Side-chain substitutions in a minibinder against the LexA repressor

The site on the bacterial LexA repressor posed a mixed chemical problem. A β-strand offered backbone hydrogen bonds to a partner, but its side chains interspersed hydrophobic valine and methionine with positively charged lysine and arginine, so a binder had to accommodate oily and charged groups at close quarters. All structures and binding effects described here were predicted by computation, and none was measured in a laboratory.

Target sequence: MRPLTHRQQRVLNFLQKKVDEQGLPPSIREIGEALNISSLRGVTDHLVALEKKGYLYRSSHSRGIRLTGTQPSPTREGNKGEITTHPGPVRHSSFTLPLVGQVAAGQPILAEENLEGSMVVDPLFARDENCFVLKVRGESMIQAGIFDGDYVVVRQQESAENGDIVVAMLEDEATVKRFFSDGKHIRLQPENASMEPIYISSGKAAVAVLGKVVGVMRKVA

Starting minibinder, 67 residues: SDDDEIIREFFSRLEDIARSLGADDAWVFLAYYEEDGERDIVLGLYINGNLLFPFPLSDYLRRRRRR

Predicted starting complex, target first:
Amino acid sequence: MRPLTHRQQRVLNFLQKKVDEQGLPPSIREIGEALNISSLRGVTDHLVALEKKGYLYRSSHSRGIRLTGTQPSPTREGNKGEITTHPGPVRHSSFTLPLVGQVAAGQPILAEENLEGSMVVDPLFARDENCFVLKVRGESMIQAGIFDGDYVVVRQQESAENGDIVVAMLEDEATVKRFFSDGKHIRLQPENASMEPIYISSGKAAVAVLGKVVGVMRKVA
Amino acid sequence: SDDDEIIREFFSRLEDIARSLGADDAWVFLAYYEEDGERDIVLGLYINGNLLFPFPLSDYLRRRRRR
């Protein structure tokens, strides 16, 4: 466990400059400073108050932009692939989701042979536990900011709306694409200029939507 | 779309910031938020268990696109 160093604090001041250049709302920085090690309790109280007033929590209000004071993710990368079954008080601050590695056609997405373990995720991504995590392979979504090696949080569902990013089973392989339908045809759109969309007639059983992407996570260090 | 380009730009900036901090444990997050017909994208950065810079993209887009 490591607090911010003086070096990290100096870089944080640089981040403030970047935020100002982008024209972001003024309270992000102030709340970020309140997330300092010594003030987590104060942040929680402010989040409750602001949410009650409708200025913050998940609603893009111009004043209120806050993720609640989240518990640290307990799972390190070296512990990936292990089943995390730790019960108790951590349930109120995070969710443990199945990590899907390979998806075999004809099997439920969460069948044990498809799982590579579990991953602890921030409650921001998983409002209920009908989700799973998938590691992204390939570059079909790079223009949507989803890169090879990223993890996507997927809400299990069999339907999608136009513009949703979905995980779909296509020809025995799971793929991540933007979904469009006109009622007769489904278009699975890569977000990569060098790739062509995939068109499927709605009456064909060649494609199945496995879920909707609701989050993207990228390990940097 | 234009939103995708802005998302890529912000992800890249957050990655650069995370690498500059020299943290042992750093993650970049994007969450597609949807509630009662309202849609937004929230981006954030975890550094050694501290959540930094959570902000809705809509606030940025509103300010940038309006002038």
């Amino acid at each position: 466990m490591r607090p911010l160093t003086h070096r990290q604090q100096r870089v944080l001041n640089f981040l403030q400059k970047k935020v100002d250049e982008q024209g972001l709302p003024p309270s992000i920085r102030e709340i970020g400073e309140a997330l300092n090690i010594s003030s987590l309790r104060g942040v929680t109280d402010h989040l409750v108050a602001l949410e009650k007033k409708g200025y913050l929590y998940r609603s893009s209000h111009s004043r209120g932009i806050r993720l609640t004071g989240t518990q640290p993710s307990p799972t390190r990368e070296g512990n990936k692939g292990e089943i995390t079954t730790h019960p108790g008080p951590v349930r109120h601050s995070s969710f443990t989701l199945p990590l899907v590695g390979q998806v075999a056609a004809g099997q439920p997405i969460l069948a044990e042979e498809n799982l590579e373990g579990s991953m602890v995720v921030d409650p921001l991504f998983a409002r209920d536990e009908n989700c799973f995590v998938l590691k992204v392979r390939g570059e079909s979504m790079i223009q949507a900011g989803i890169f090879d090696g990223d993890y996507v949080v997927v809400r299990q569902q069999e339907s999608a709306e136009n513009g949703d990013i979905v995980v779909a089973m296509l020809e025995d392989e799971a793929t991540v694409k933007r979904f469009f339908s006109d009622g007769k045809h489904i278009r699975l759109q890569p977000e990569n200029a060098s790739m062509e969309p995939i068109y499927i007639s709605s009456g064909k059983a060649a494609v199945a939507v496995l879920g909707k992407v609701v989050g993207v996570m990228r390990k940097v260090a | 779309s234009d939103d995708d380009e802005i998302i890529r730009e912000f992800f890249s900036r957050l990655e650069d910031i995370a690498r500059s901090l020299g943290a042992d444990d750093a993650w970049v997050f994007l969450a597609y938020y949807e509630e009662d017909g309202e849609r937004d994208i929230v981006l954030g950065l975890y550094i050694n268990g501290n959540l930094l810079f959570p902000f809705p993209l809509s606030d940025y887009l509103r300010r940038r696109r309006r002038r």

In the starting model, the binder's first strand, from Ala26 to Tyr32, paired with the target strand between Val214 and Ala221. The binder's first helix lay alongside, reaching target Gln143 to Gly145, Arg218 and Val220. Each trial was made from, and compared with, the best design so far, called the incumbent.

1. F11D+L21V was predicted to diminish binding, and the starting design remained the incumbent. In the binder's first helix, Phe11 had rested against target Gly145, Val216 and Arg218, whereas aspartate made only a salt bridge to Arg218. Shortening binder Leu21 to valine removed its contacts with target Gln8 and Val11, and the binder shifted. The new charge pair probably did not repay the lost packing, although the two substitutions were not tested separately.

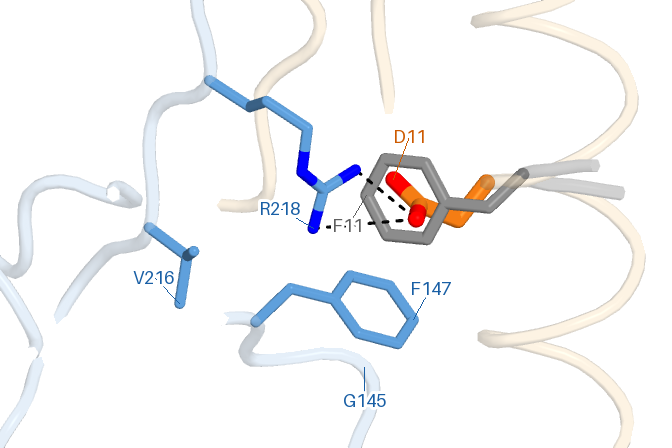
F11D, with the old side chain in gray, the new one in orange, and target Gly145, Phe147, Val216 and Arg218 in blue. The close-ups each come from a single predicted structure, whose polar contacts are dashed; only those that persist from model to model count as bonds in the text.

2. N50I+R63Y left the modelled interaction about as strong and was not kept. In the binder's third strand, Ile50 reached target Leu67, where asparagine had lacked a steady partner. In its second helix, Tyr63 lost the arginine's glancing contact with target Gly23. The binder moved and also met target Leu4 and Lys53, but these additions brought no evident benefit.

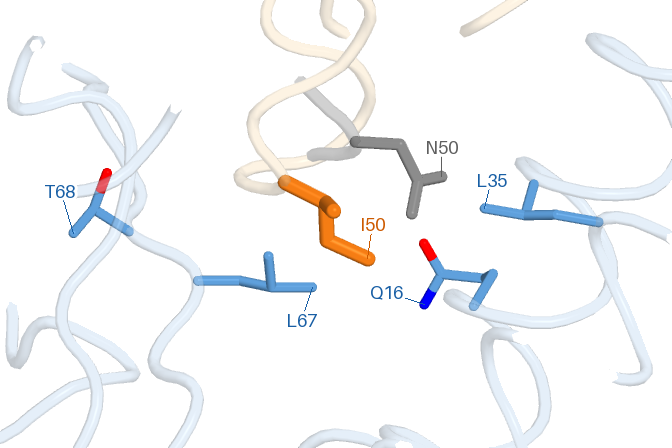
N50I beside target Gln16, Leu35, Leu67 and Thr68.

3. With D4T+Y33D, the modelled interaction became weaker, and the pair was discarded. Asp4, in the binder's first helix, had touched target Ala144 and formed a salt bridge with Arg178, despite lying near the like-charged Glu191. Threonine instead hydrogen-bonded to the backbone of target Gln143. On the binder's first strand, Asp33 lost the tyrosine's faint contact with target Arg127. The missing salt bridge was a plausible cause, but the binder also shifted and lost packing elsewhere along its helix.

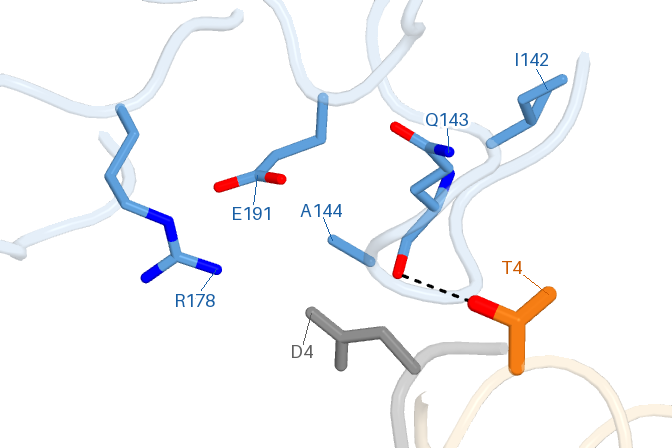
D4T with target Gln143, Ala144, Arg178 and Glu191.

4. Y32L+P54E was predicted to boost binding and became the incumbent. On the binder's first strand, Leu32 preserved the tyrosine's backbone hydrogen bonding and packing with target Val214 but gave up Val213. In the third strand, Glu54 only grazed the target around Ile65, much as proline had. As the binder resettled, its Trp27 hydrogen-bonded to the backbone of target Gly88 and its Glu34 paired with target Arg155. Removing proline, which lacks a backbone amide hydrogen, may have suited the strand, but neither substitution was isolated.

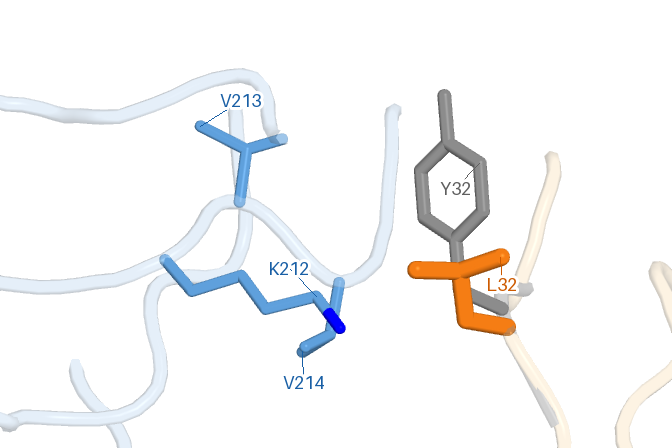
Y32L near target Lys212, Val213 and Val214, with the old binder overlaid on the new pose.

5. E15Y+W27Q+F55V was predicted to diminish binding sharply and was rejected. The variant could not be placed reliably, so only the former contacts offered clues. Glu15, in the binder's first helix, had formed a salt bridge with target Arg218, and Phe55, in its third strand, had touched target Gly54. On its first strand, Trp27 had nestled among target Gly88, Pro89, Met119, Tyr151 and Met217 to Lys219. Glutamine could hardly replace that broad indole surface, making it a likely but unproven contributor.

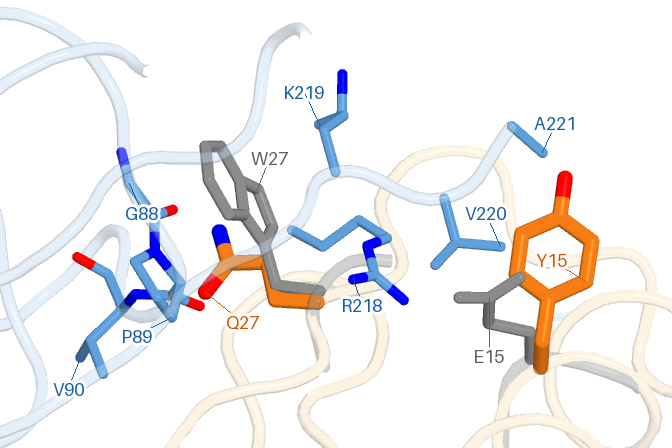
W27Q and E15Y, overlaid on the earlier design's pose, with target Gly88 to Val90 and Arg218 to Ala221.

6. F10I+L52F made the modelled interaction stronger, and both substitutions were carried forward. Position 10, in the binder's first helix, had no steady target partner before or after. In the third strand, Phe52 reached target Ile28, where leucine had made no lasting contact. The binder moved and shed packing against target Asp122 and Leu124. The larger hydrophobic side chain may have helped, though an indirect effect of binder Ile10 was also possible.

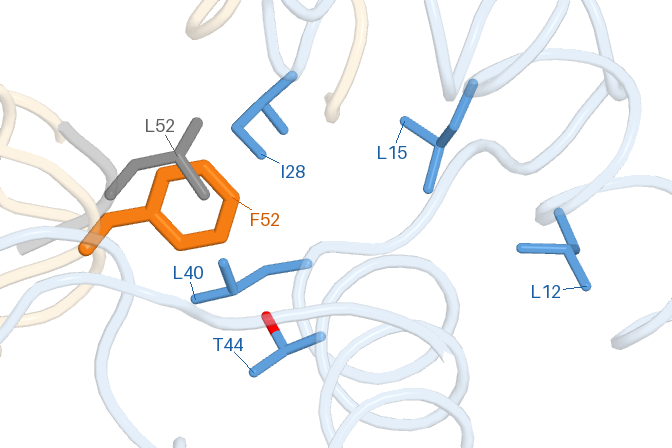
L52F among target Leu12, Leu15, Ile28, Leu40 and Thr44.

7. The modelled interaction grew weaker with A31W+N48Y, so the incumbent stood. On the binder's first strand, Trp31 met the same target residues as alanine, Leu124 and Phe125. Binder loop position 48 merely exchanged a light touch on target Arg91 for one on Arg58. The binder shifted, its Trp27 lost packing against target Gly88 and Pro89, and its Asp25 lost a salt bridge to target Arg91. This suggested that bulk at position 31 displaced neighbouring contacts.

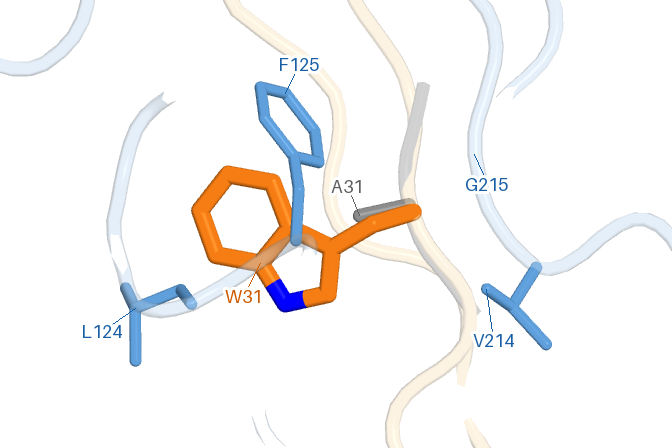
A31W with target Leu124, Phe125, Val214 and Gly215, the old binder overlaid on the new pose.

8. R8T+N48A had little effect on predicted binding and was not adopted. Arg8, in the binder's first helix, had hydrogen-bonded to the backbone of target Gln143 and lain against Gly145, while the shorter threonine only brushed Ala144 and Gly145. Binder loop position 48 stayed at the fringe. The arginine's contacts appeared dispensable, or were offset by gains such as a salt bridge between binder Glu35 and target Arg127.

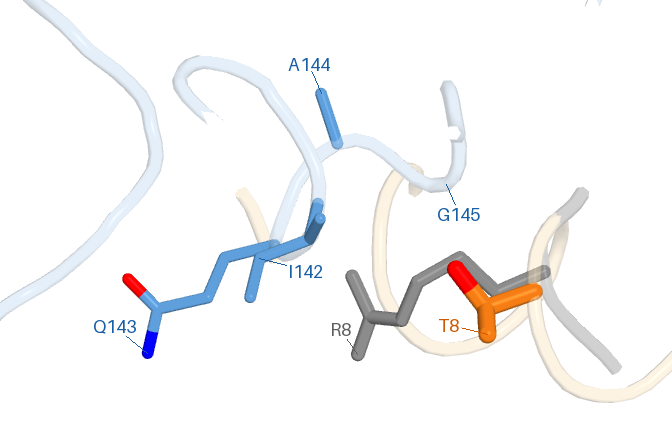
R8T beside target Ile142, Gln143, Ala144 and Gly145.

9. Predicted binding was essentially unchanged by D16T+D59A+R67M, and the incumbent stayed. These positions lay in the binder's first helix, second helix and tail, respectively, and none held a steady target contact in either form. Removing charges that had no partner across the interface apparently mattered little.

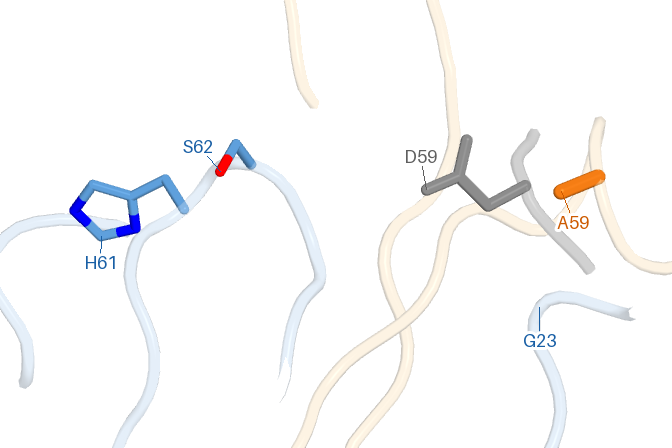
D59A with target Gly23, His61 and Ser62.

10. A18L+E35D made the modelled interaction much weaker and was dropped. Ala18, in the binder's first helix, had sat against target Val220, while Glu35, on its first strand, had only skimmed target Arg127. No dependable bound arrangement emerged for the variant. Leucine may have crowded a space suited to a methyl group, but an effect of shortening the glutamate could not be excluded.

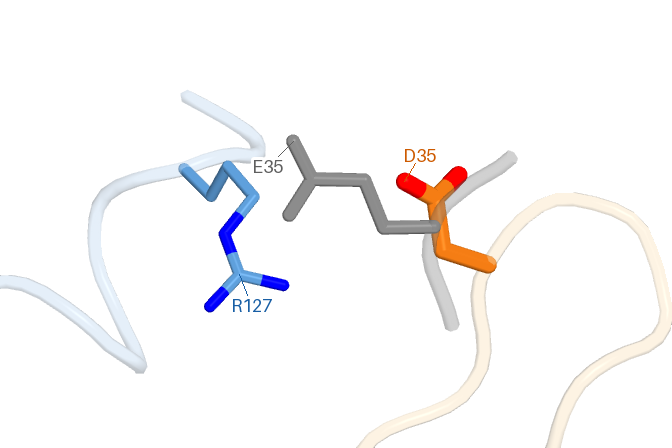
E35D near target Arg127, with the variant overlaid on the earlier design's pose.

11. N50H+F52M neither boosted nor diminished predicted binding appreciably and was set aside. Both positions lay in the binder's third strand. His50 hydrogen-bonded to target Glu51, replacing the asparagine's faint contacts with Pro89 and His92. Binder Met52 gave up the phenylalanine's packing against target Ile28 and only grazed Leu47, Glu51 and Leu56. Either gain and loss cancelled, or neither contact counted for much.

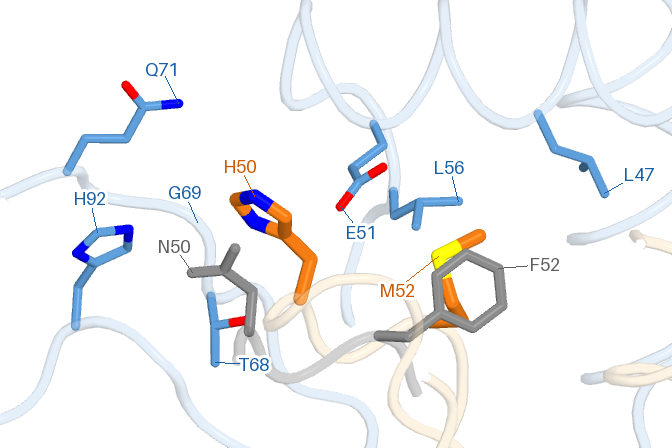
F52M and N50H with target Leu47, Glu51, Leu56 and His92.

12. With Y33W+G49E, the modelled interaction held level, and the incumbent was retained. On the binder's first strand, Trp33 remained as marginal to target Leu124 and Arg127 as tyrosine had been. In a binder loop, Gly49 had made a backbone hydrogen bond with target Arg91, and glutamate replaced this with packing and a salt bridge to the same residue. One polar interaction seemed simply to stand in for another.

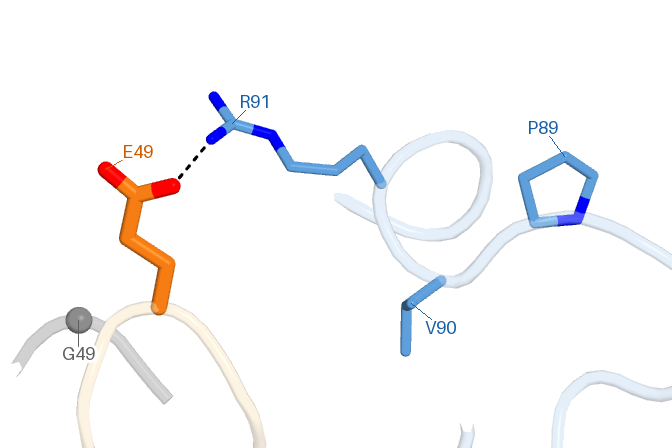
G49E beside target Pro89, Val90 and Arg91.

13. L30F+R64I produced no clear change in predicted binding and was not kept. On the binder's first strand, Phe30 retained the leucine's backbone hydrogen bonding to target Val216 and added packing against it. Position 64, in the binder's second helix, had no steady partner either way. The ring was a reasonable match for valine, but in the shifted complex it gave no net advantage.

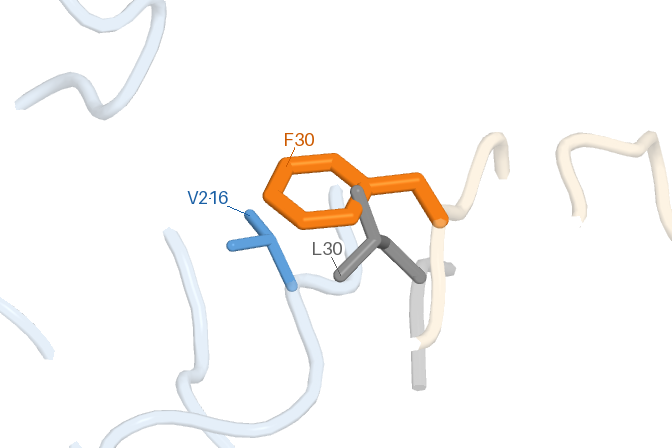
L30F with target Val216.

14. V28I+E54P was predicted to diminish binding and was discarded. On the binder's first strand, Ile28 kept the valine's backbone pairing with target Arg218 and contact with Val220, and added packing against Arg218. In the third strand, Glu54 had by now settled against target Arg63, whereas proline met Tyr57 instead. The binder moved, and its Asp25 lost the salt bridge to target Arg91. Since isoleucine sacrificed no local contact, the returning proline seemed the likelier cause.

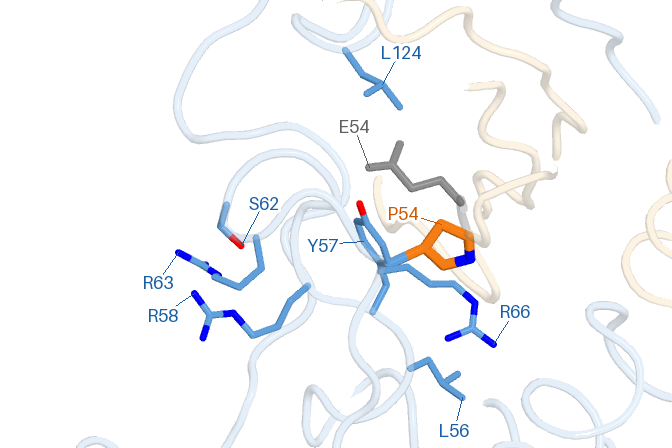
E54P among target Leu56, Tyr57, Arg58 and Arg63.

15. D16H+L30F+R63G left predicted binding about the same, and the incumbent remained. Binder Phe30 again added packing against target Val216, and position 16 in the first helix still lacked a partner. In the binder's second helix, Gly63 lost the arginine's contact with target Leu24. As in trial 13, fuller packing at position 30 did not bring an overall gain.

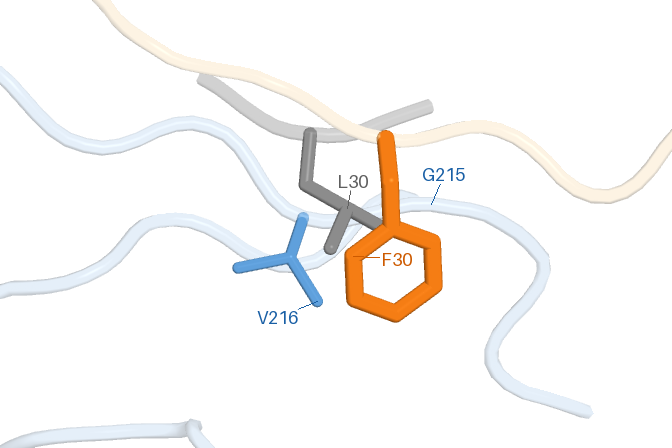
L30F beside target Gly215 and Val216.

16. The modelled interaction was about equally strong with D24E+L32P, which was not adopted. In a binder loop, Glu24 lost the aspartate's slight contact with target Ala221. Binder Pro32, lacking an amide hydrogen, gave up the leucine's backbone hydrogen bonding to target Val214, yet lay against both Val214 and Phe125 as the binder shifted. This end of the paired strand appeared tolerant, perhaps because packing compensated.

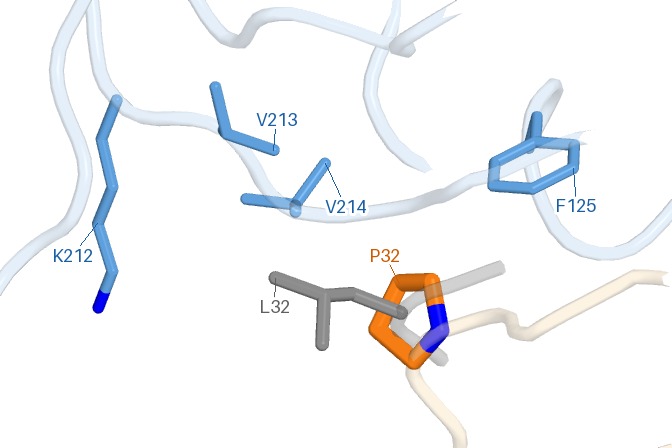
L32P with target Phe125, Lys212, Val213 and Val214.

17. L32Y+E54P, which reversed the substitutions of trial 4, made the modelled interaction weaker and was rejected. Binder Tyr32 regained contact with target Val213 while staying paired with Val214. Binder Pro54 lost the glutamate's contact with target Arg63 and found no steady replacement. Together with trials 4 and 14, this pointed to glutamate suiting position 54 better than proline, although that exchange was never made alone.

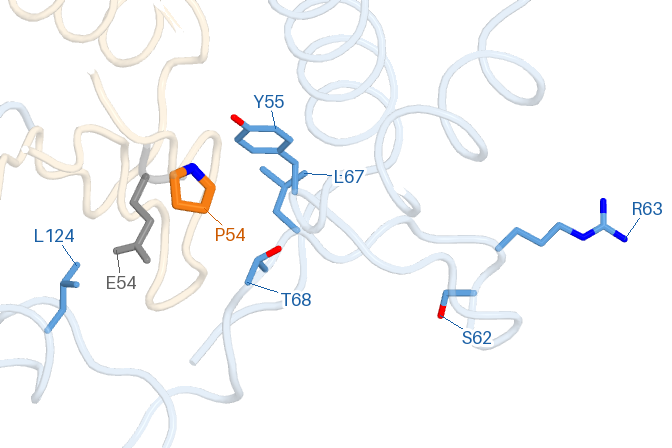
E54P with target Tyr55, Ser62, Arg63 and Leu67.

18. F11M+V28I+L30F was predicted to boost binding and became the incumbent. On the binder's first strand, Ile28 and Phe30 kept their backbone hydrogen bonds and added packing against target Arg218 and Val216, respectively. In the first helix, Met11 only brushed target Arg218, where phenylalanine had covered both residues. The binder shifted, its Phe29 gained target Leu124, and its Glu15 lost the salt bridge to target Arg218. Neither strand substitution had been part of an earlier gain, so flexible methionine may have made room for the two together, but their separate contributions were unresolved.

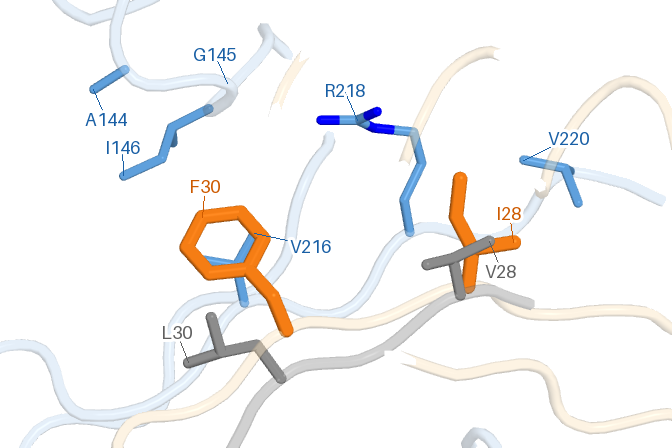
V28I and L30F with target Ala144 to Ile146, Val216, Arg218 and Val220.

The best design overall came from trial 18 and carried F10I+F11M+V28I+L30F+Y32L+L52F+P54E. Its modelled interaction was far stronger than that of the starting design, and its interface was predicted with confidence.

Final sequence: SDDDEIIREIMSRLEDIARSLGADDAWIFFALYEEDGERDIVLGLYINGNLFFEFPLSDYLRRRRRR

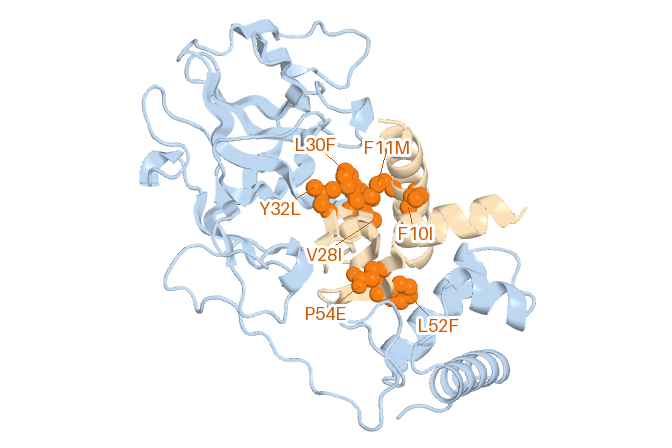
The whole final complex, with the target in pale blue, the binder in pale orange, and side chains that differ from the start as orange spheres.

The predictions favored a binder built around a strand whose positions 26, 28, 30 and 32 paired with the target backbone from Val214 to Ala221. Hydrophobic side chains suited this strand, with Ile28 and Phe30 favored in combination with Met11 on the adjacent helix, and either leucine or proline accepted at position 32. On the strand's other face, the large Trp27 lay among target Pro89, Tyr151 and Met217, while binder Phe29 and the small Ala31 met target Leu124 and Phe125.

Around this core, the favored design set acidic residues against basic ones, with binder Asp4 at target Arg178 and binder Asp25 at target Arg91 and Lys219. Binder Tyr46 supplied both aromatic packing and a hydrogen bond to target Asp122, whereas the third strand's partners varied between models and offered less certain guidance. With the caution that every trial combined substitutions, the predictions argued against bulk at binder positions 18 and 31, aspartate at 11, proline at 54, and giving up Trp27 or Asp4 for a neutral polar residue.